# Fitting a helical minibinder to vacuolar proton pump subunit F

Let's begin with a phenylalanine. It sits on a strand of our target, vacuolar proton pump subunit F from Nosema bombycis, and two helices of our 63-residue starting binder meet around its ring.

The target: MPNKTQIGIIGDEDTLNGFMIAGIPHGPNLVQVSPSTHEDDLKTIFSTLVRMKGLSILLVSDFVSKKIKEEIEKHNSKELPFVFVIPSRNEGQKDEE

The starting binder: SAYNLKEIVEQIKSYGVDKDFEDYLDEQLEYYSKMKLSDFGLAAVIYNLLQDFLDYIDEKENQ

A model of the two together, with the target as the first chain:
Amino acid sequence: MPNKTQIGIIGDEDTLNGFMIAGIPHGPNLVQVSPSTHEDDLKTIFSTLVRMKGLSILLVSDFVSKKIKEEIEKHNSKELPFVFVIPSRNEGQKDEE
Amino acid sequence: SAYNLKEIVEQIKSYGVDKDFEDYLDEQLEYYSKMKLSDFGLAAVIYNLLQDFLDYIDEKENQ
């Protein structure tokens, strides 16, 4: 069943914009956060999205993954969604520094 | 740049894929590493590879 809501994202504005242009529709599956977002809020957002019906992949910006590493590890067994860590536009080492 | 795409390919492989799909991913990585991709282009490639991974998983589940 083709479903553009099969992919969710927790990340910064640039990351969300890039993937929306690539084809992921805007909706509750896309949650914008920033480096100043409290760790407790990130944990709640992650928990909400991993329980979202129909979600097969959850993309997490690198800065988010570092704050909720334990939550990702607890989830990252054999249950959907598959969790992937992506660098944000500003956090990737574009030229290896 | 190809660096970010490599990280996605490595994560897909970490979930466990057969050799043919691994070779496919490596071919895609090599192909796109030769391109000068914009941020939009890179996101589109990643999106497509993730869709290919979901198709791969679906095929294995339906065997």

That ring is target F84. Binder helix 1 follows its strand, while helix 3 also reaches the target helix bearing F19 and A22. Every structure and outcome here reflects a model's prediction, and none comes from an experiment. Each trial makes several swaps in the best design so far, and swaps always name binder residues.

## Trial 1: I8M, Q11A, A43G

Binder I8 rests against target I86, Q11 hydrogen-bonds to the backbone of target V85, and A43 sits on target G18 and F19.

The variant ranks far lower. M8 shifts to target F84, A11 loses the hydrogen bond, and G43 only grazes target A22. Trimming two contacting side chains probably loosens both helices, though we can't divide the blame.

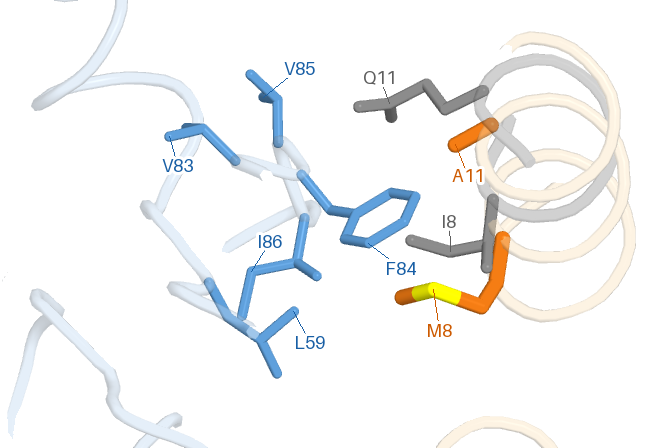
Q11A and I8M near target F84, V85 and I86, with old side chains gray, new ones orange and target residues blue. The close-ups each come from a single predicted structure, whose polar contacts are dashed; the discussion ignores those that don't recur across predictions.

## Trial 2: S1T, F40W, A43I

Binder S1 has no stable partner, F40 leans on target I21, and A43 faces target G18 and F19.

Predicted binding is about the same, so we keep the starting design. W40 and I43 hold the same partners, and binder Y3 gains a hydrogen bond to target T15. Apparently there is room for bulk here, but little reward.

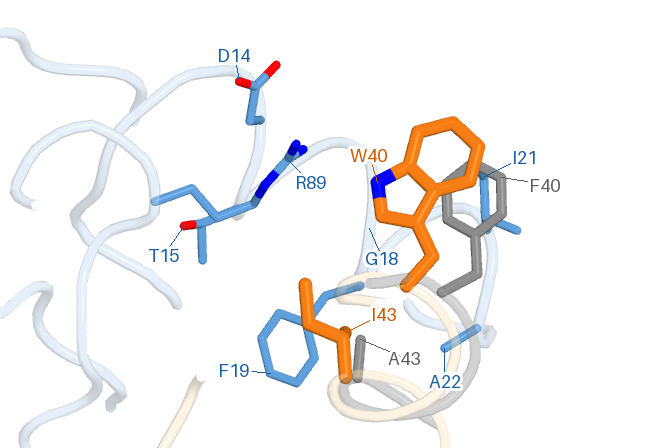
A43I and F40W beside target G18, F19 and I21.

## Trial 3: F40Y, Y47W, F53Y

Now take three rings on helix 3. F40 touches target I21, Y47 meets target I7, A22 and I24, and F53 lies against target F82 and F84.

By the model, this design is much less likely to bind. Y40 adds target G18, W47 loses target A22, and Y53 keeps both partners. Tryptophan may fit awkwardly, or the new hydroxyl at 53 may be unwelcome beside nonpolar rings.

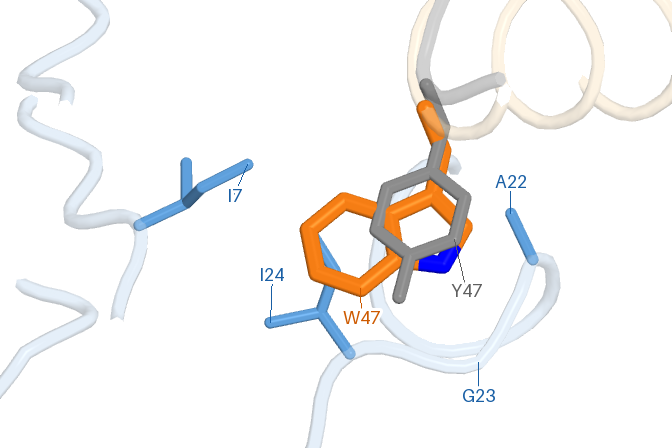
Y47W among target I7, A22 and I24.

## Trial 4: V9I, F40Y, Y47S, E59K

Binder V9 and E59 make no lasting contact. F40 covers target I21, and Y47 spans target I7, A22 and I24.

The ranking hardly moves, and the starting design stays. Y40 retains its partner, while S47 merely brushes target F19, A22 and I24. So a large ring at 47 seems dispensable, at least in this combination.

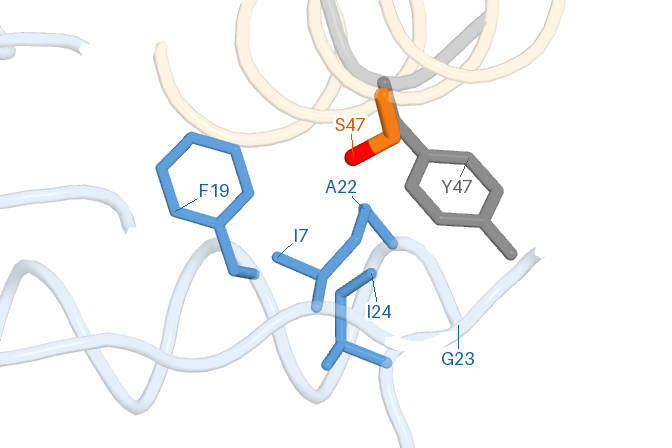
Y47S near target I7, F19, A22 and I24.

## Trial 5: N4R, Y15H, Y47F, L50Y

Binder N4 touches target P87, and Y15 hydrogen-bonds to the backbone of target V83. Y47 lies by target A22, while L50 nestles among target I57, L59 and F84.

This one ranks far lower. The model cannot place the binder reliably, so we have no new contacts to read. One guess is that tyrosine at 50 is too large and polar for that hydrophobic cluster.

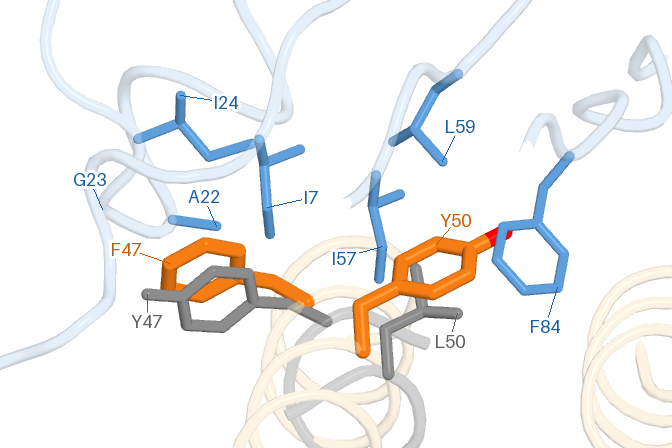
Y47F and L50Y with target A22, I24, I57, L59 and F84.

## Trial 6: A44L, I46F, F53Y

On helix 3, A44 just reaches target A22, I46 contacts target F19, and F53 meets target F82 and F84.

The result is predicted to bind far worse. Yet L44 now presses on target A22, F46 adds target L59 and I86, and Y53 keeps its neighbours. The contacts don't explain the drop. Crowding is possible, and F53Y, shared with trial 3, is another suspect.

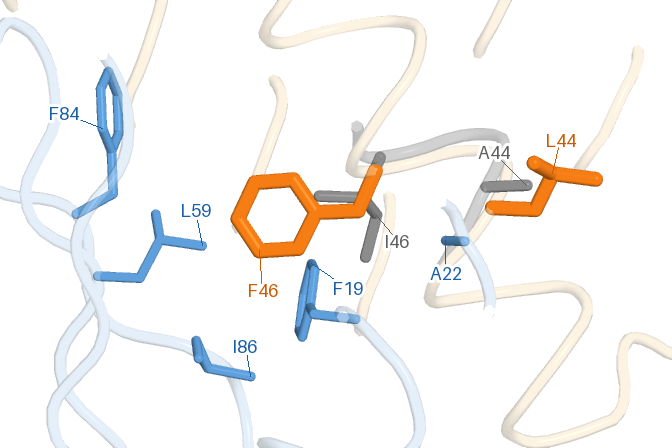
I46F and A44L facing target F19, A22, L59 and I86.

## Trial 7: E7S, F40Y, Y47L

Binder E7 skims target P87, F40 sits on target I21, and Y47 contacts target I7, A22 and I24.

This design ranks higher, and we carry all three swaps forward. S7 settles against target P87, Y40 adds target A22, and L47 trades target I7 for F19. Leucine may suit that nonpolar patch, and a short serine may fit beside the proline, but neither is tested alone. Notice that the gain comes although binder I8 leaves target I86 and binder D39 loses its salt bridge to target R89.

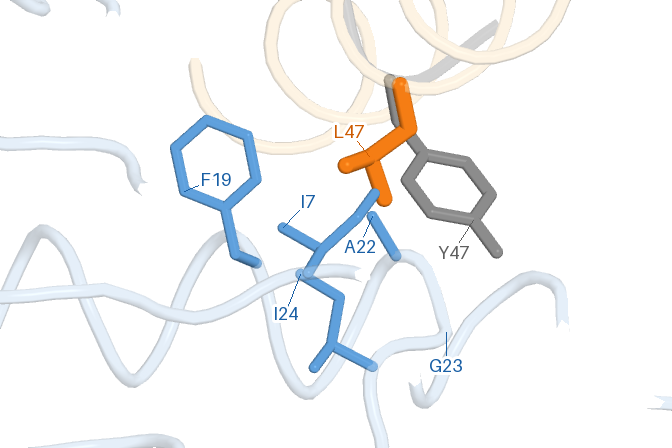
Y47L beside target I7, F19, A22 and I24.

## Trial 8: Y3W, Y15F, L54F

Binder Y3 has no regular partner. Y15 hydrogen-bonds to target N76 and the V83 backbone, and L54 touches target S56, I57 and F82.

Binding becomes less likely, by the model. W3 reaches target E91 and G92, but F15, lacking a hydroxyl, loses both hydrogen bonds. F54 leaves target I57 and F82 for T5 and L80. Either loss could outweigh the new contacts.

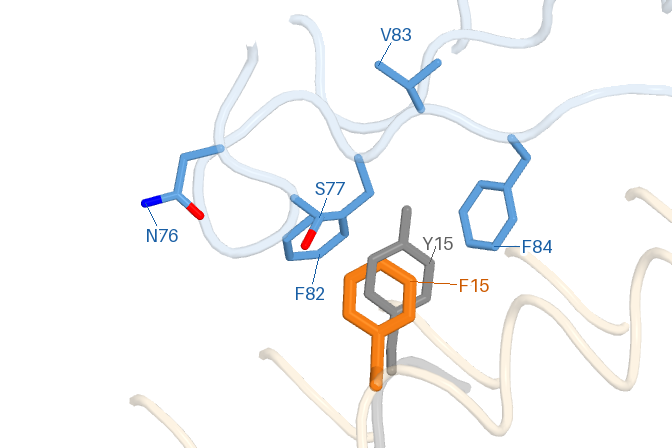
Y15F near target N76, F82, V83 and F84.

## Trial 9: N4D, S7E, Y40E, L47Y

Binder N4 and S7 both meet target P87, with N4 bonding to its backbone. Y40 covers target I21 and A22, and L47 touches target F19, A22 and I24.

The two designs rank about level, so nothing is adopted. D4 and E7 make only glancing contact, E40 keeps target I21, Y47 regains target I7, and the salt bridge to target R89 returns. Gains and losses may cancel, which cautions us against crediting leucine alone for trial 7.

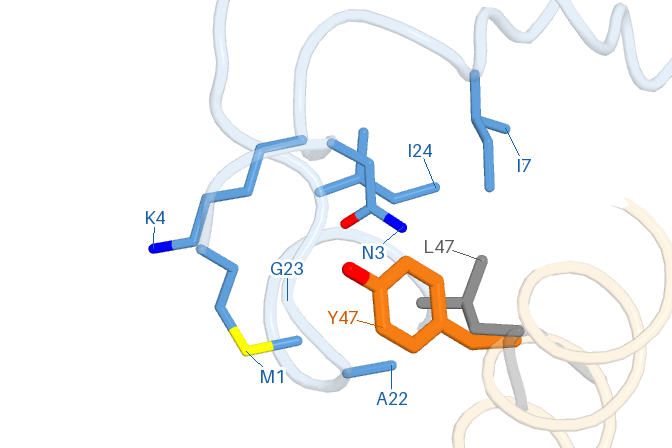
L47Y with target I7, A22, G23 and I24.

## Trial 10: A2N, N4P, I57V, E61A

Binder A2 and E61 lack steady partners. N4 hydrogen-bonds to the backbone of target P87, and binder I57 touches target F82.

The variant is predicted to bind better and becomes the best design so far. P4 stays against target P87 without the hydrogen bond, and V57 keeps target F82. Binder I8 regains target I86, and D39 again pairs with target R89. Proline often suits the start of a helix, so it may help seat helix 1, though any of these swaps could contribute.

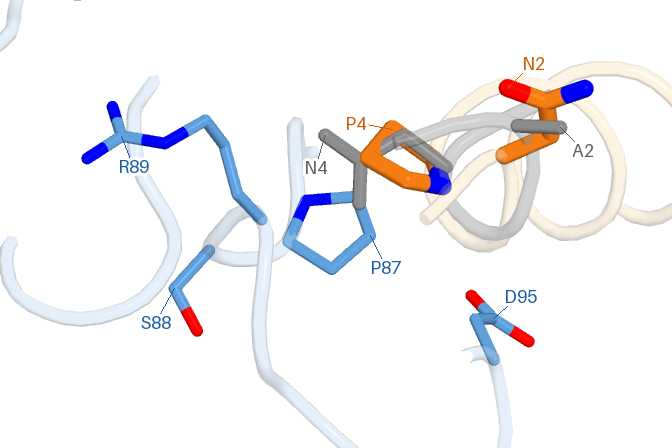
N4P and A2N near target P87, S88 and R89.

## Trial 11: E30D, N48D, D58E

Binder E30 is on helix 2, and N48 and D58 are on helix 3. None consistently touches the target.

The prediction is essentially unchanged, and we leave these swaps behind. The new residues find no partners either, which probably explains the tie.

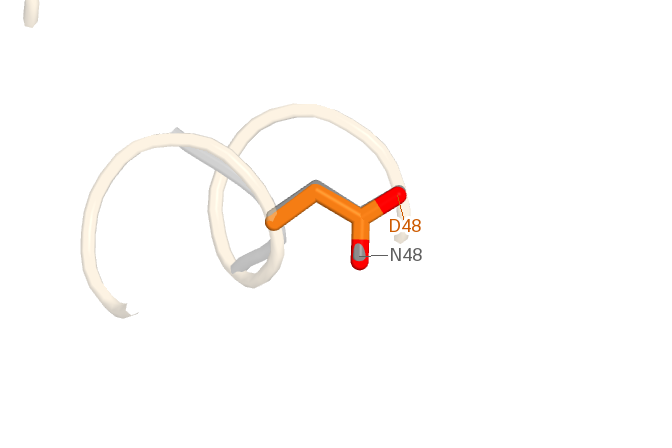
N48D, with no target residue close enough to draw.

## Trial 12: P4N, I8F, M35K, V57I

Binder P4 meets target P87, I8 sits against target F84 and I86, and V57 touches target F82. M35, in a binder loop, has no stable contact.

Here the design ranks far lower. N4 and binder I57 keep their partners and K35 stays free, but F8 exchanges target I86 for L59. Two swaps simply restore earlier residues, so I suspect the bulky ring at 8, although those reversals may cost something too.

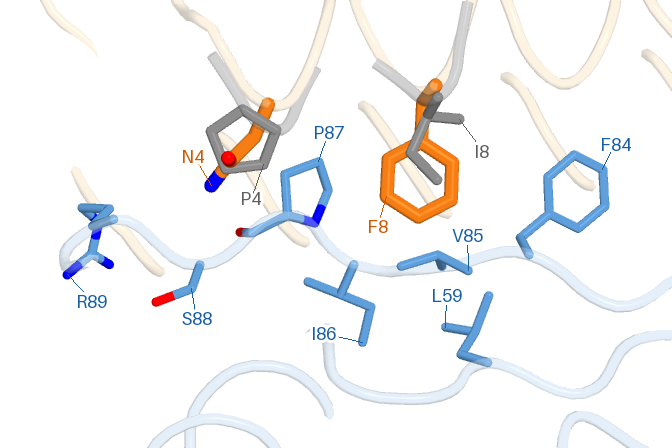
I8F and P4N beside target L59, F84, I86 and P87.

## Trial 13: S7A, Y15Q, L54H

Binder S7 touches target P87. Y15 lies on target S77, F82 and F84 while bonding to the V83 backbone, and L54 contacts target S56, I57 and F82.

Predicted binding is worse. A7 holds its place, but Q15 loses the backbone bond, and H54 gives up its packing for a hydrogen bond to target S56. Binder I8 also loses its contacts. As in trial 8, positions 15 and 54 change together, so either could be responsible.

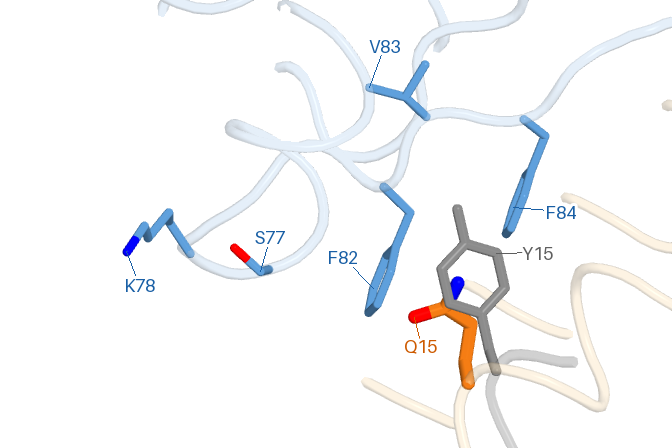
Y15Q near target S77, F82, V83 and F84.

## Trial 14: Q11K, K36A, L50Q

Binder Q11 bonds to the backbone of target V85, loop residue K36 has no lasting partner, and L50 sits among target I57, L59 and F84.

The model finds this variant far less likely to bind and settles on no trustworthy arrangement. Burying a polar glutamine at 50 could be costly, and lysine at 11 cannot both donate and accept hydrogen bonds as an amide does. Both explanations remain conjecture.

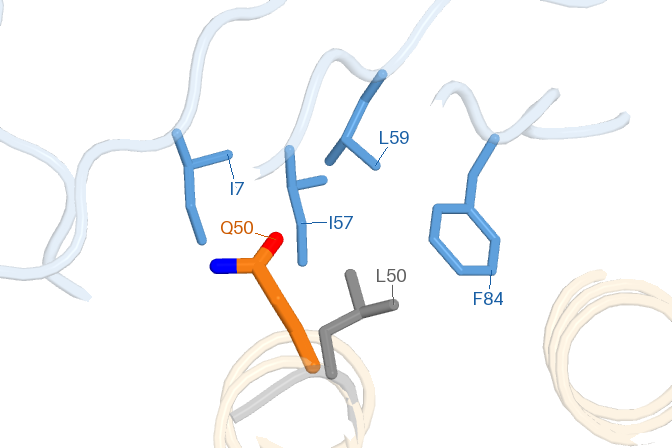
L50Q, laid onto the earlier design's pose, with target I7, I57, L59 and F84.

## Trial 15: D39P, Y40Q, A43G, F53I

Walking along helix 3, D39 pairs with target R89, Y40 touches target I21, A43 meets target G18 and F19, and F53 contacts target F82 and F84.

Together these swaps rank far lower. The salt bridge disappears, Q40 keeps its partner, and G43 and I53 scarcely reach the target. Since trial 7 improves without that bridge, thinner packing at 43 and 53 looks more important, though proline may also disturb the helix.

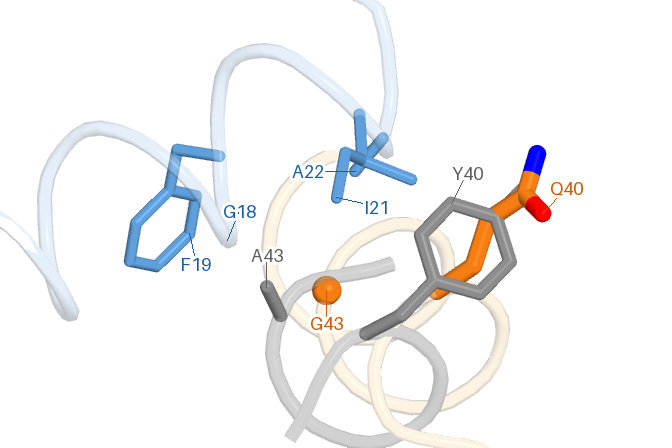
Y40Q and A43G facing target G18, F19, I21 and A22.

## Trial 16: Y3F, I12L, D39S, F53M

Binder Y3 now touches target P87 and E91, and I12 rests on target F84. D39 pairs with target R89, and F53 spans target F82 and F84.

This combination is predicted to bind much worse. F3 loses target E91, S39 loses the salt bridge, and M53 loses target F84, which L12 retains. Binder I8 also comes away. A weaker hold around target F84 is one plausible cause.

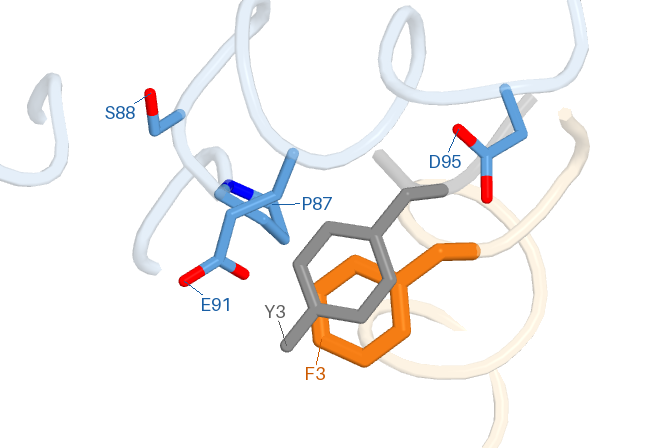
Y3F beside target P87, S88 and E91.

## What this target wants

The best design overall comes from trial 10. It carries A2N, N4P, E7S, F40Y, Y47L, I57V and E61A, ranks higher than the start, and has a confidently predicted interface.

Its sequence: SNYPLKSIVEQIKSYGVDKDFEDYLDEQLEYYSKMKLSDYGLAAVILNLLQDFLDYVDEKANQ

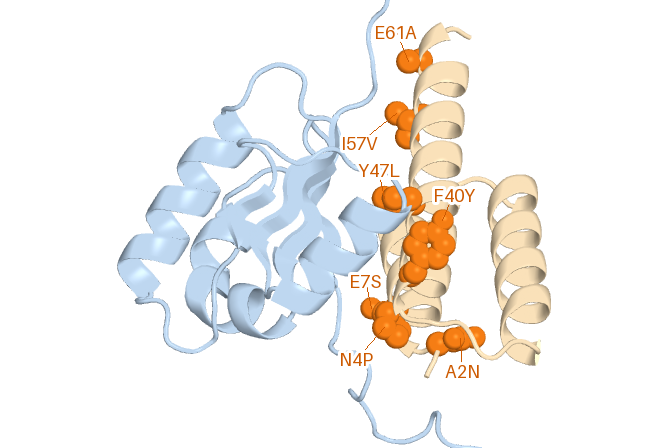
The final complex, with the target pale blue, the binder pale orange and side chains that differ from the start as orange spheres.

So let's return to target F84, remembering that every swap comes in a group and these preferences are inferences. The predictions favor surrounding that ring with hydrophobic binder residues: isoleucines at 8 and 12, leucine at 50 and phenylalanine at 53, with L54 nearby on target I57 and F82. They also favor binder Q11 and Y15, whose polar tips can hydrogen-bond to the target strand's backbone.

Against the target helix, they favor a nonpolar side chain at binder position 43, alanine or isoleucine, alongside I46. Positions 40 and 47 are more forgiving, with tyrosine and leucine in the best design. Compact binder residues, P4 and S7, appear to suit target P87, and the salt bridge to target R89 looks optional.

The predictions disfavor combinations that put glycine at binder position 43, polar groups at 50, or methionine or phenylalanine at 8, and those that replace Q11, Y15, F53 or L54. Extra bulk brings no reliable gain, so aim for side chains that fit the space and preserve those hydrogen bonds to the strand.